# Mutations in a minibinder against an ACT domain protein from Bacillota

Target ACT domain protein: MEKINFYLINASIVPDIYKKVITAKSLLASGKAKSASQAAKMADISRSAYYKYKDAIFEYHGDDSSDTATINAKLMDNAGVLSSLMNELYKAGANVLSVNQSVPIHSVADVSVTVQIAEMTATKQELLNSIKEIDGVNSVVLS

Starting binder: DAVERFELPAPPAEDLAELQSLRREFRREPNSPELRERLRELQERLIEWWDRWWRAFRRFFRRRRR

The predicted pose of the binder on its target:
Amino acid sequence: MEKINFYLINASIVPDIYKKVITAKSLLASGKAKSASQAAKMADISRSAYYKYKDAIFEYHGDDSSDTATINAKLMDNAGVLSSLMNELYKAGANVLSVNQSVPIHSVADVSVTVQIAEMTATKQELLNSIKEIDGVNSVVLS
Amino acid sequence: DAVERFELPAPPAEDLAELQSLRREFRREPNSPELRERLRELQERLIEWWDRWWRAFRRFFRRRRR
Repeated sequence: MEKINFYLINASIVPDIYKKVITAKSLLASGKAKSASQAAKMADISRSAYYKYKDAIFEYHGDDSSDTATINAKLMDNAGVLSSLMNELYKAGANVLSVNQSVPIHSVADVSVTVQIAEMTATKQELLNSIKEIDGVNSVVLS
Repeated sequence: DAVERFELPAPPAEDLAELQSLRREFRREPNSPELRERLRELQERLIEWWDRWWRAFRRFFRRRRR
């Protein structure tokens, strides 16, 4: 067998027959349908259409890497301020992906931290509250 | 957009991958003192990486001020 090629297609333009095949597959997997014939009937497609497409059409569930956030903070130009921020991020279970900072203006630097939050143990609000308590953090916004 | 921004160099990719691996191991054994200490040590290494560039940034801009 040669290479297998797949395309990613926006669900809004996918023909209904393919969406119905995905529905039938779900009905079988959940146990709501006890046979392929029943699943196809419940999804309003023929048995032949189901078998034709069942191994060629799949629902894409997205990438966990899309679960990221940006922390924008105004940090005093003091020793230890960034390390204190990083400590709170790592303690919360976040993974720091990138840090961008400005030249300080009036001893305050604008810092943007991109974090992976998929496995974070704290809520976003809990994290935000703990960052606000750090000496040298003038403001912080999570987006 | 008049404000200059710059990106701090990222830590080695293997350290970031190790963080993910250690966290998964720790979830399976959350009462392991060994895993807790390994996780703490890695996190401190990553924090020092970011702080090293923060210190360099502060020295560079302090020299540009009178």

All structures and binding outcomes described here are computed predictions, and none comes from an experiment.

## R5E/R58M

R5E/R58M comes out behind the starting design, the initial baseline, in the prediction. R5, on the binder's strand, hydrogen-bonds to target N100 and S112, whereas glutamate finds no stable partner. In the second helix, M58 still touches target D77 but cannot form arginine's salt bridge. The binder shifts and loses its backbone hydrogen bonds to target Q101 and V103; either mutation could be responsible.

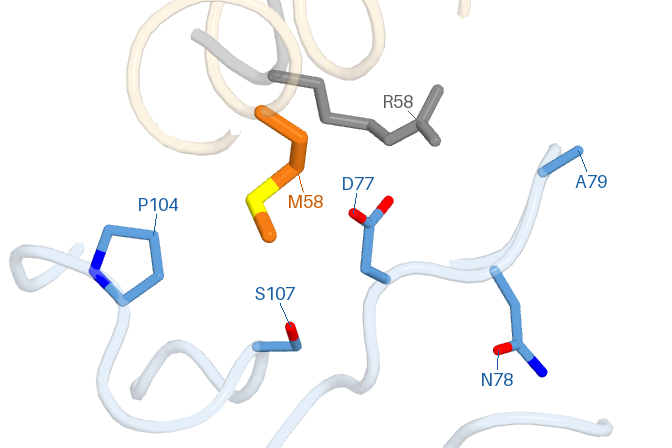
R58M, with the old side chain in gray, the new one in orange, and target D77, N78, A79, P104 and S107 in blue. Dashes in these pictures mark polar contacts in a single prediction; the description keeps to bonds found in a majority of the models.

## R23M/Q43W

R23M/Q43W is predicted to be severely damaging. From the first helix, R23 hydrogen-bonds to the target backbone at Y90, G93 and A94, which a methionine side chain cannot do. Tryptophan adds bulk where Q43, in the second helix, meets target Y90. The mutant cannot be placed reliably, so both explanations remain inferences.

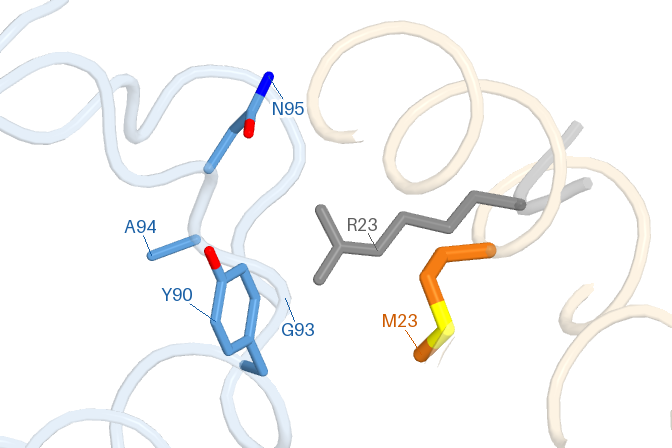
R23M superimposed on the baseline pose, near target Y90, G93, A94 and N95.

## E4W/L8I

The prediction puts E4W/L8I far behind. These loop residues flank the binder's strand, with E4 pairing backbone to backbone with target V103, and L8 with target V99. A bulky tryptophan or a β-branched isoleucine might disturb that pairing, but no dependable complex emerges to show it.

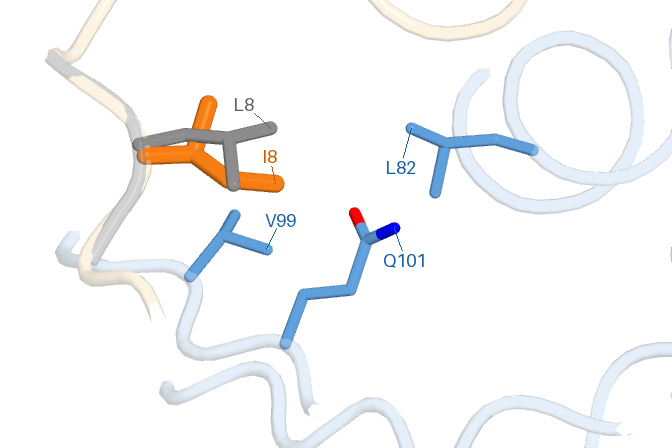
L8I beside target L82, V99 and Q101.

## F6M

F6M falls far behind the baseline in the prediction. Strand residue F6 forms a backbone hydrogen bond with target Q101, while M6 holds no lasting contact, and neighbouring R5 and E7 lose contacts with target S112 and N100. The ring may help hold the strand in position.

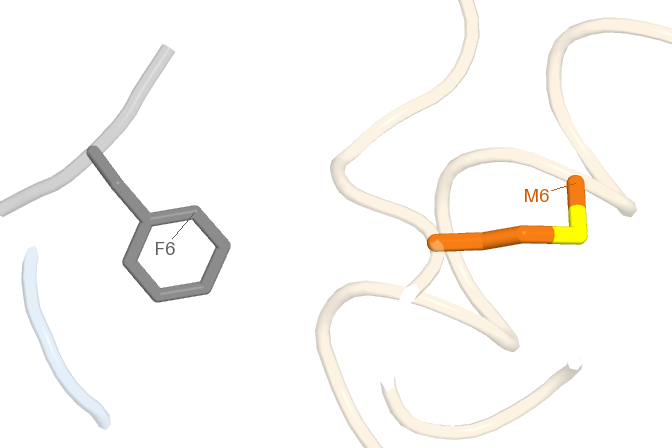
F6M with the old binder superimposed on the new pose and no target residue near enough to draw.

## E4P/F57Y

E4P/F57Y is predicted to be advantageous and becomes the baseline. P4 keeps the backbone bond and packing with target V103, and Y57, in the second helix, rests against target Q101 as F57 does. Binder R5 gains hydrogen bonds to target N100 and D110, although W54 loses its bond to target N78. Proline may stiffen the approach to the strand, but neither mutation is tested alone.

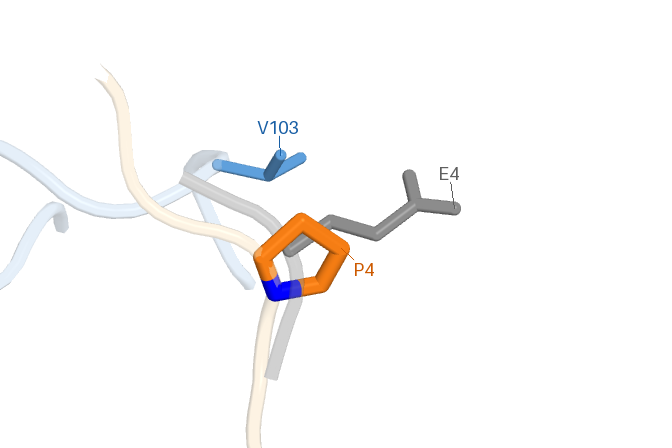
E4P beside target V103.

## I47V

I47V is tolerated in the prediction, with no clear gain, and is not kept. In the second helix, valine reaches the same target residues as isoleucine: S83, M86, N87 and Y90. Isoleucine's extra carbon therefore seems dispensable on this helical surface.

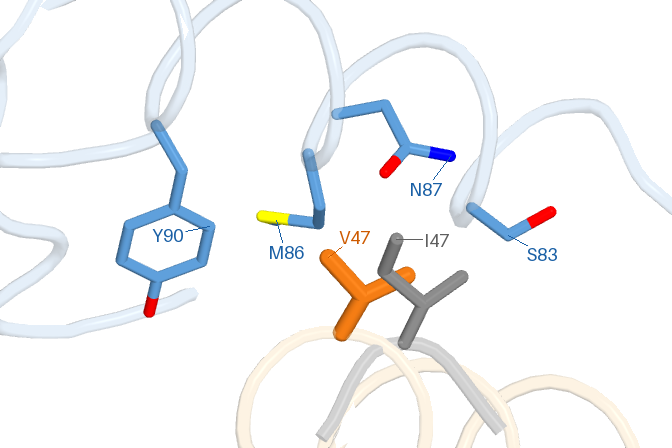
I47V against target S83, M86, N87 and Y90.

## Q43F/D51R

Q43F/D51R is predicted to do severe damage. In the baseline, these second-helix residues lie against target Y90 and S83, respectively. Losing the polar amide or reversing the charge with a longer side chain could be unfavorable, but the mutant's placement is too uncertain to tell.

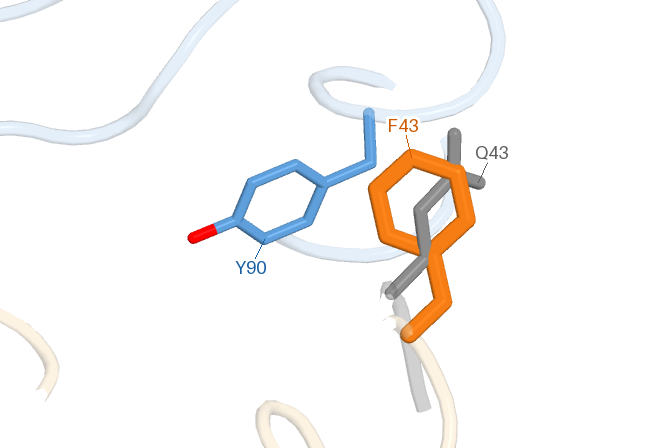
Q43F superimposed on the baseline pose, beside target Y90.

## L46F

L46F comes out behind in the prediction. Both side chains contact target Y90 from the second helix. Elsewhere, binder L19 loses target N95, while R23, Q43 and R62 gain hydrogen bonds. These contacts do not readily explain the setback.

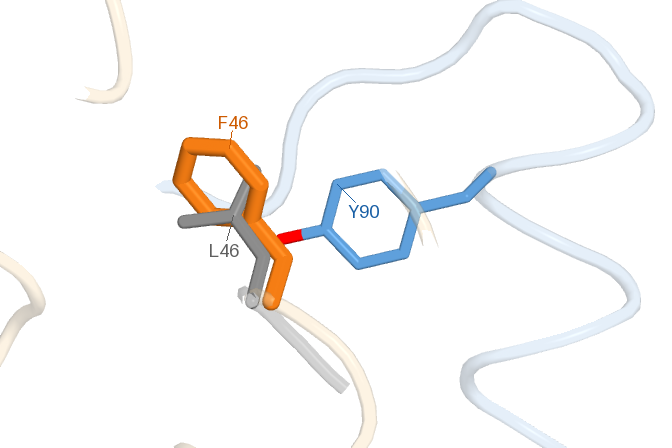
L46F beside target Y90.

## F6E

For F6E, the predicted damage is large. In this baseline, F6 both pairs with the backbone of target Q101 and leans on target V103. A carboxylate is probably a poor match for that nonpolar neighbour, and the mutant has no reliable binding mode.

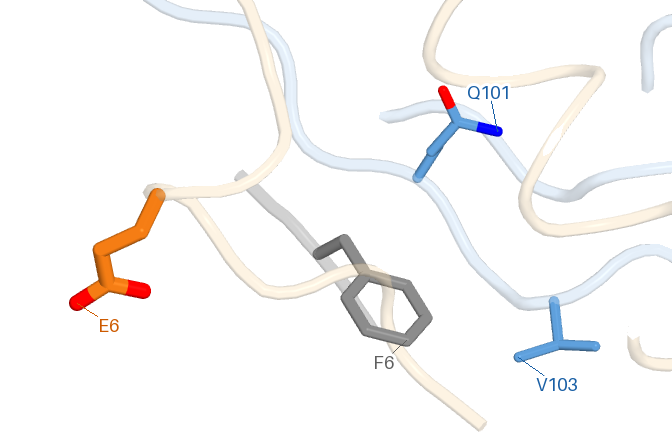
F6E superimposed on the baseline pose, near target Q101 and V103.

## E7K/R58Y

E7K/R58Y ends up far behind in the prediction. Strand residue E7 only grazes target S98, V99 and N100, whereas R58 forms a salt bridge with target D77 and bonds to its backbone. Losing that charge pair is a plausible cause, but the modelled complex is unreliable and E7K may contribute.

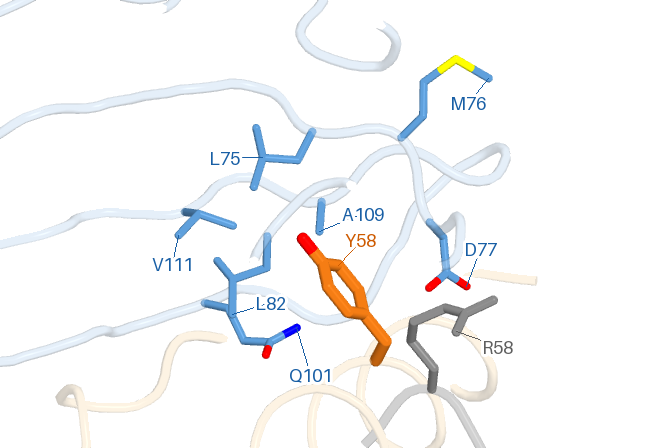
R58Y superimposed on the baseline pose, near target L75, M76, D77 and L82.

## R5L/Q20H

R5L/Q20H is predicted to be damaging. L5 preserves packing along target N100 to S102 but gives up arginine's hydrogen bonds to N100, D110 and S112. In the first helix, H20 loses glutamine's bond to target Q116, and binder P4 also parts from target V103. Packing alone apparently cannot replace the polar contacts, though the mutations' effects are not separated.

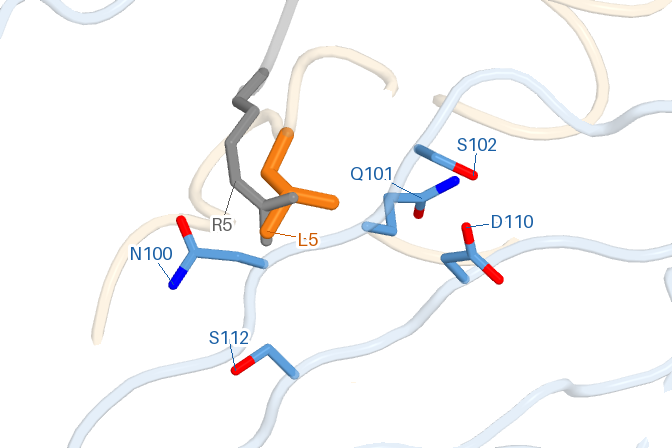
R5L near target N100, Q101, S102, D110 and S112, with the old binder superimposed on the new pose.

## L16Y

The prediction places L16Y far behind. L16, in the first helix, sits against target N95 and L97; tyrosine contacts V96 instead. The binder moves, and R5 loses its hydrogen bonds to target N100 and D110, suggesting that the ring does not fit the original arrangement.

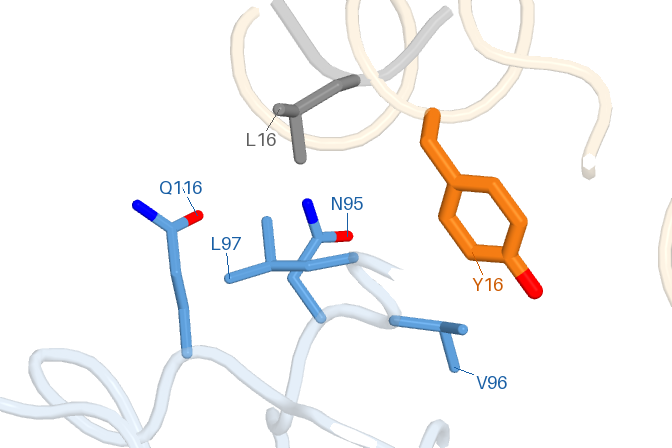
L16Y near target N95, V96, L97 and Q116.

## R28S

R28S comes out level with the baseline in the prediction and is not carried forward. Neither side chain at this first-helix position engages the target consistently, which fits the neutral result.

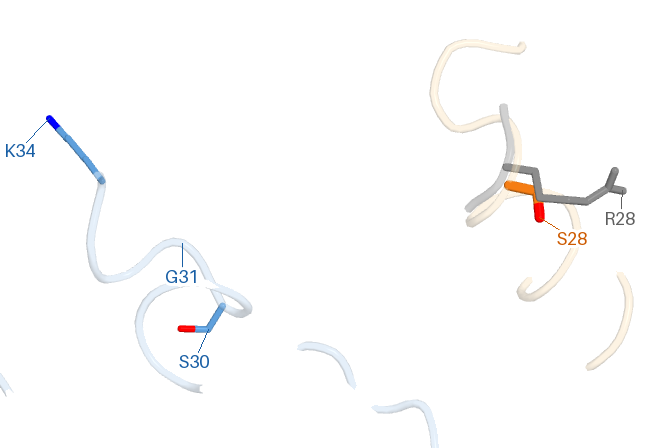
R28S with target S30, G31 and K34.

## F6N/Q43I

F6N/Q43I is predicted to be highly damaging. Asparagine removes the ring that rests on target V103, and isoleucine puts a branched, nonpolar side chain where glutamine meets target Y90. No trustworthy complex is obtained. The result agrees with the other replacements of binder F6, although Q43I may share the responsibility.

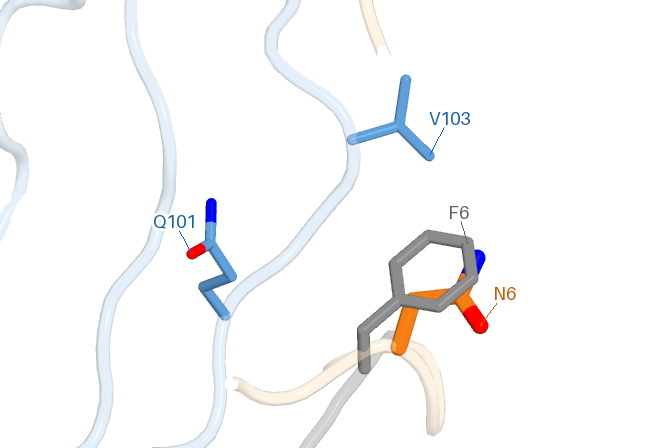
F6N superimposed on the baseline pose, near target Q101 and V103.

## L16M

L16M is predicted to be tolerated, leaving the baseline unchanged. M16 keeps target L97 but not N95, and binder W50 loses its contact with L97. A flexible aliphatic chain seems easier to accommodate here than tyrosine's rigid ring.

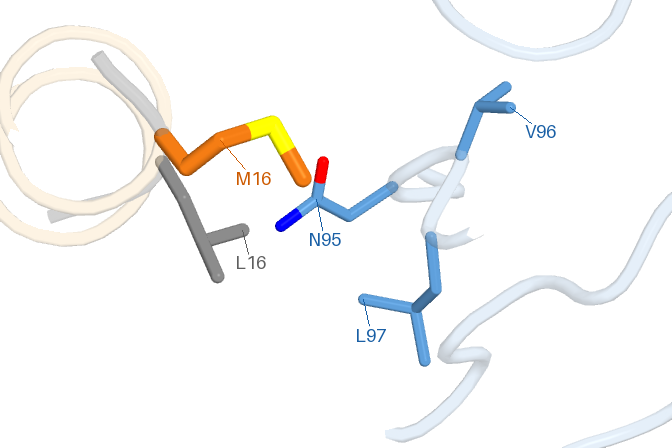
L16M near target N95, V96 and L97, with the old binder superimposed on the new pose.

## L8Y

L8Y comes out ahead in the prediction and joins E4P/F57Y in the baseline. In the loop after the binder's strand, Y8 retains leucine's backbone bond to target V99 and its packing against V99 and Q101, and it adds a hydrogen bond to Q101. Binder W54 also reaches target D77 and recovers its bond to N78, while P4 loses target V103 and R5 loses its bond to the backbone of target N100. A ring with a polar tip plausibly suits a site lined by both a valine and a glutamine.

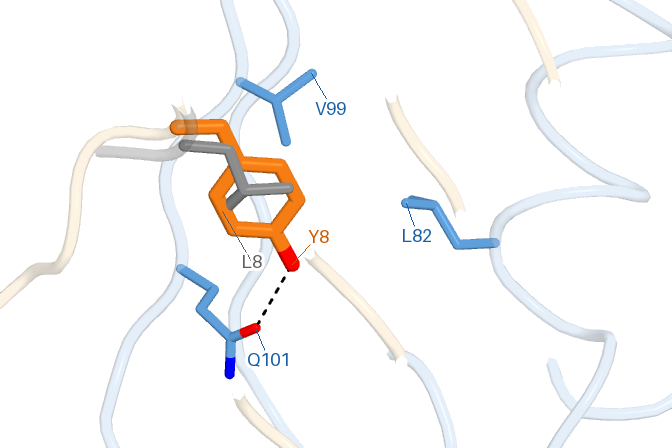
L8Y beside target L82, V99 and Q101.

## R23H

On its own, R23H is predicted to be severely damaging. Histidine is shorter and less flexible than arginine and probably cannot reproduce its hydrogen bonds to the target backbone at Y90, G93 and A94. The mutant's position on the target is too uncertain to confirm this.

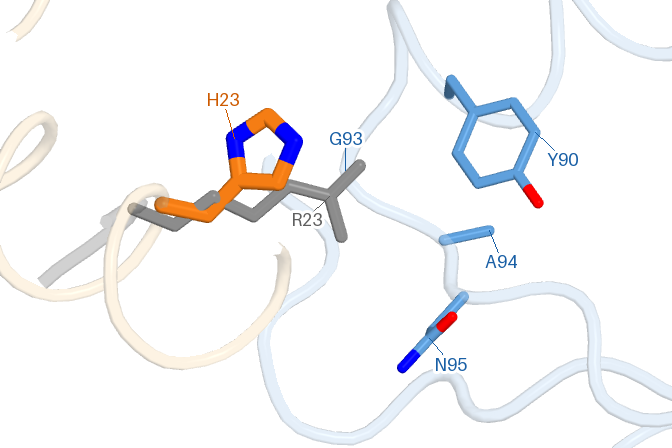
R23H superimposed on the baseline pose, near target Y90, G93, A94 and N95.

## L19I/R23Q

L19I/R23Q comes out about even in the prediction and is not adopted. In the first helix, I19 touches target Y90 and N95 just as leucine does. Q23 lacks arginine's bonds to the target backbone but stays against G93, reaches E119 and hydrogen-bonds to N95. Binder Q43 gains a bond to the backbone of target Y90, while Q20 loses its bond to target Q116. The new polar contacts may offset those lost, suggesting that a flexible hydrogen-bond donor can stand in for R23, at least alongside L19I.

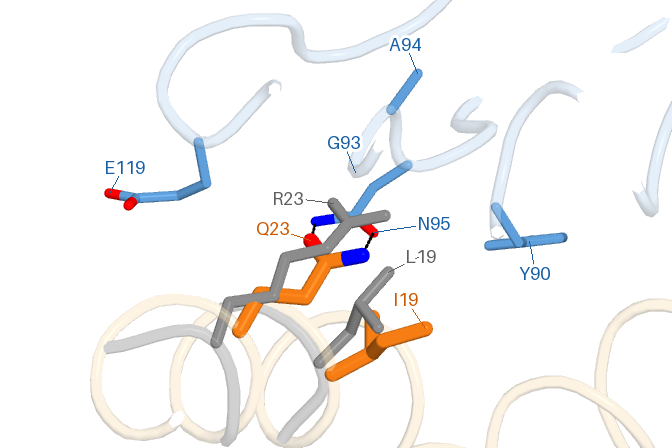
L19I/R23Q near target Y90, G93, A94, N95 and E119, with the old binder superimposed on the new pose.

## F6R/R23H

The prediction leaves F6R/R23H far behind. The mutant loses both the ring that lies against target V103 and the arginine that bonds to the target backbone at Y90, G93 and A94, and it yields no credible complex. Single mutations at each position are already severely damaging in the prediction, so both changes probably contribute.

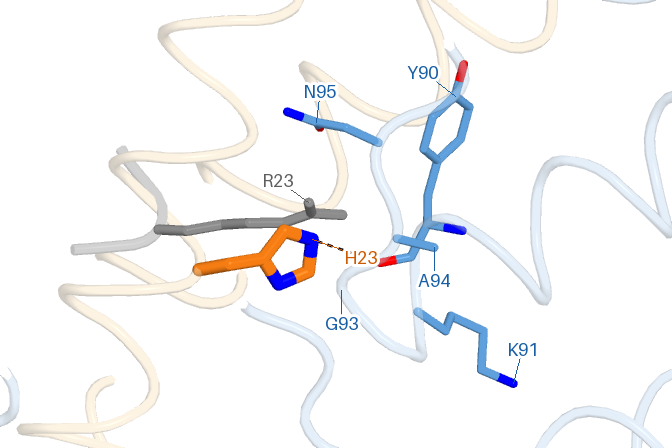
R23H near target Y90, K91, G93, A94 and N95.

## Final design and target preferences

The best design carries E4P/L8Y/F57Y and comes out far ahead of the starting binder in the prediction, with a confidently modelled interface.

Final binder: DAVPRFEYPAPPAEDLAELQSLRREFRREPNSPELRERLRELQERLIEWWDRWWRAYRRFFRRRRR

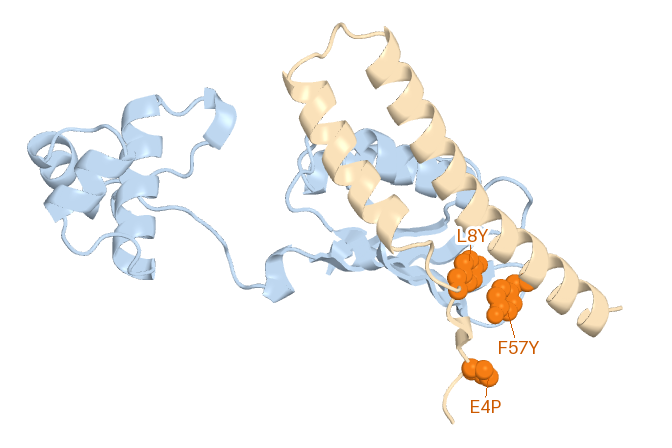
The final complex, with the target in pale blue, the binder in pale orange, and the side chains of E4P, L8Y and F57Y as orange spheres.

The predictions favor a short binder strand paired with the target backbone at V99 and Q101. They favor arginine at binder position 5, for hydrogen bonds to target N100, D110 and S112, and phenylalanine at position 6, beside target V103. At position 8, tyrosine does better than leucine, probably because it both packs and hydrogen-bonds against target Q101. P4 and Y57 are supported only as a pair, and neither holds a steady target contact in the final complex.

In the first helix, the predictions favor leucine or methionine at position 16 and a flexible hydrogen-bond donor at position 23, either arginine or, together with L19I, glutamine. In the second helix, L46, I47, W50 and W54 cover a largely nonpolar target surface that includes L75, L82, M86, Y90 and V99, and R58 pairs with target D77. Valine is tolerated at position 47; the two tryptophans are never mutated, so their importance is inferred from contacts alone.

The predictions disfavor replacing binder F6, placing histidine at position 23, and introducing an aromatic ring at position 16 or 46. Mutants that lose R5, Q43 or R58 also come out behind, but each carries a second mutation, so the case for keeping those residues is less direct.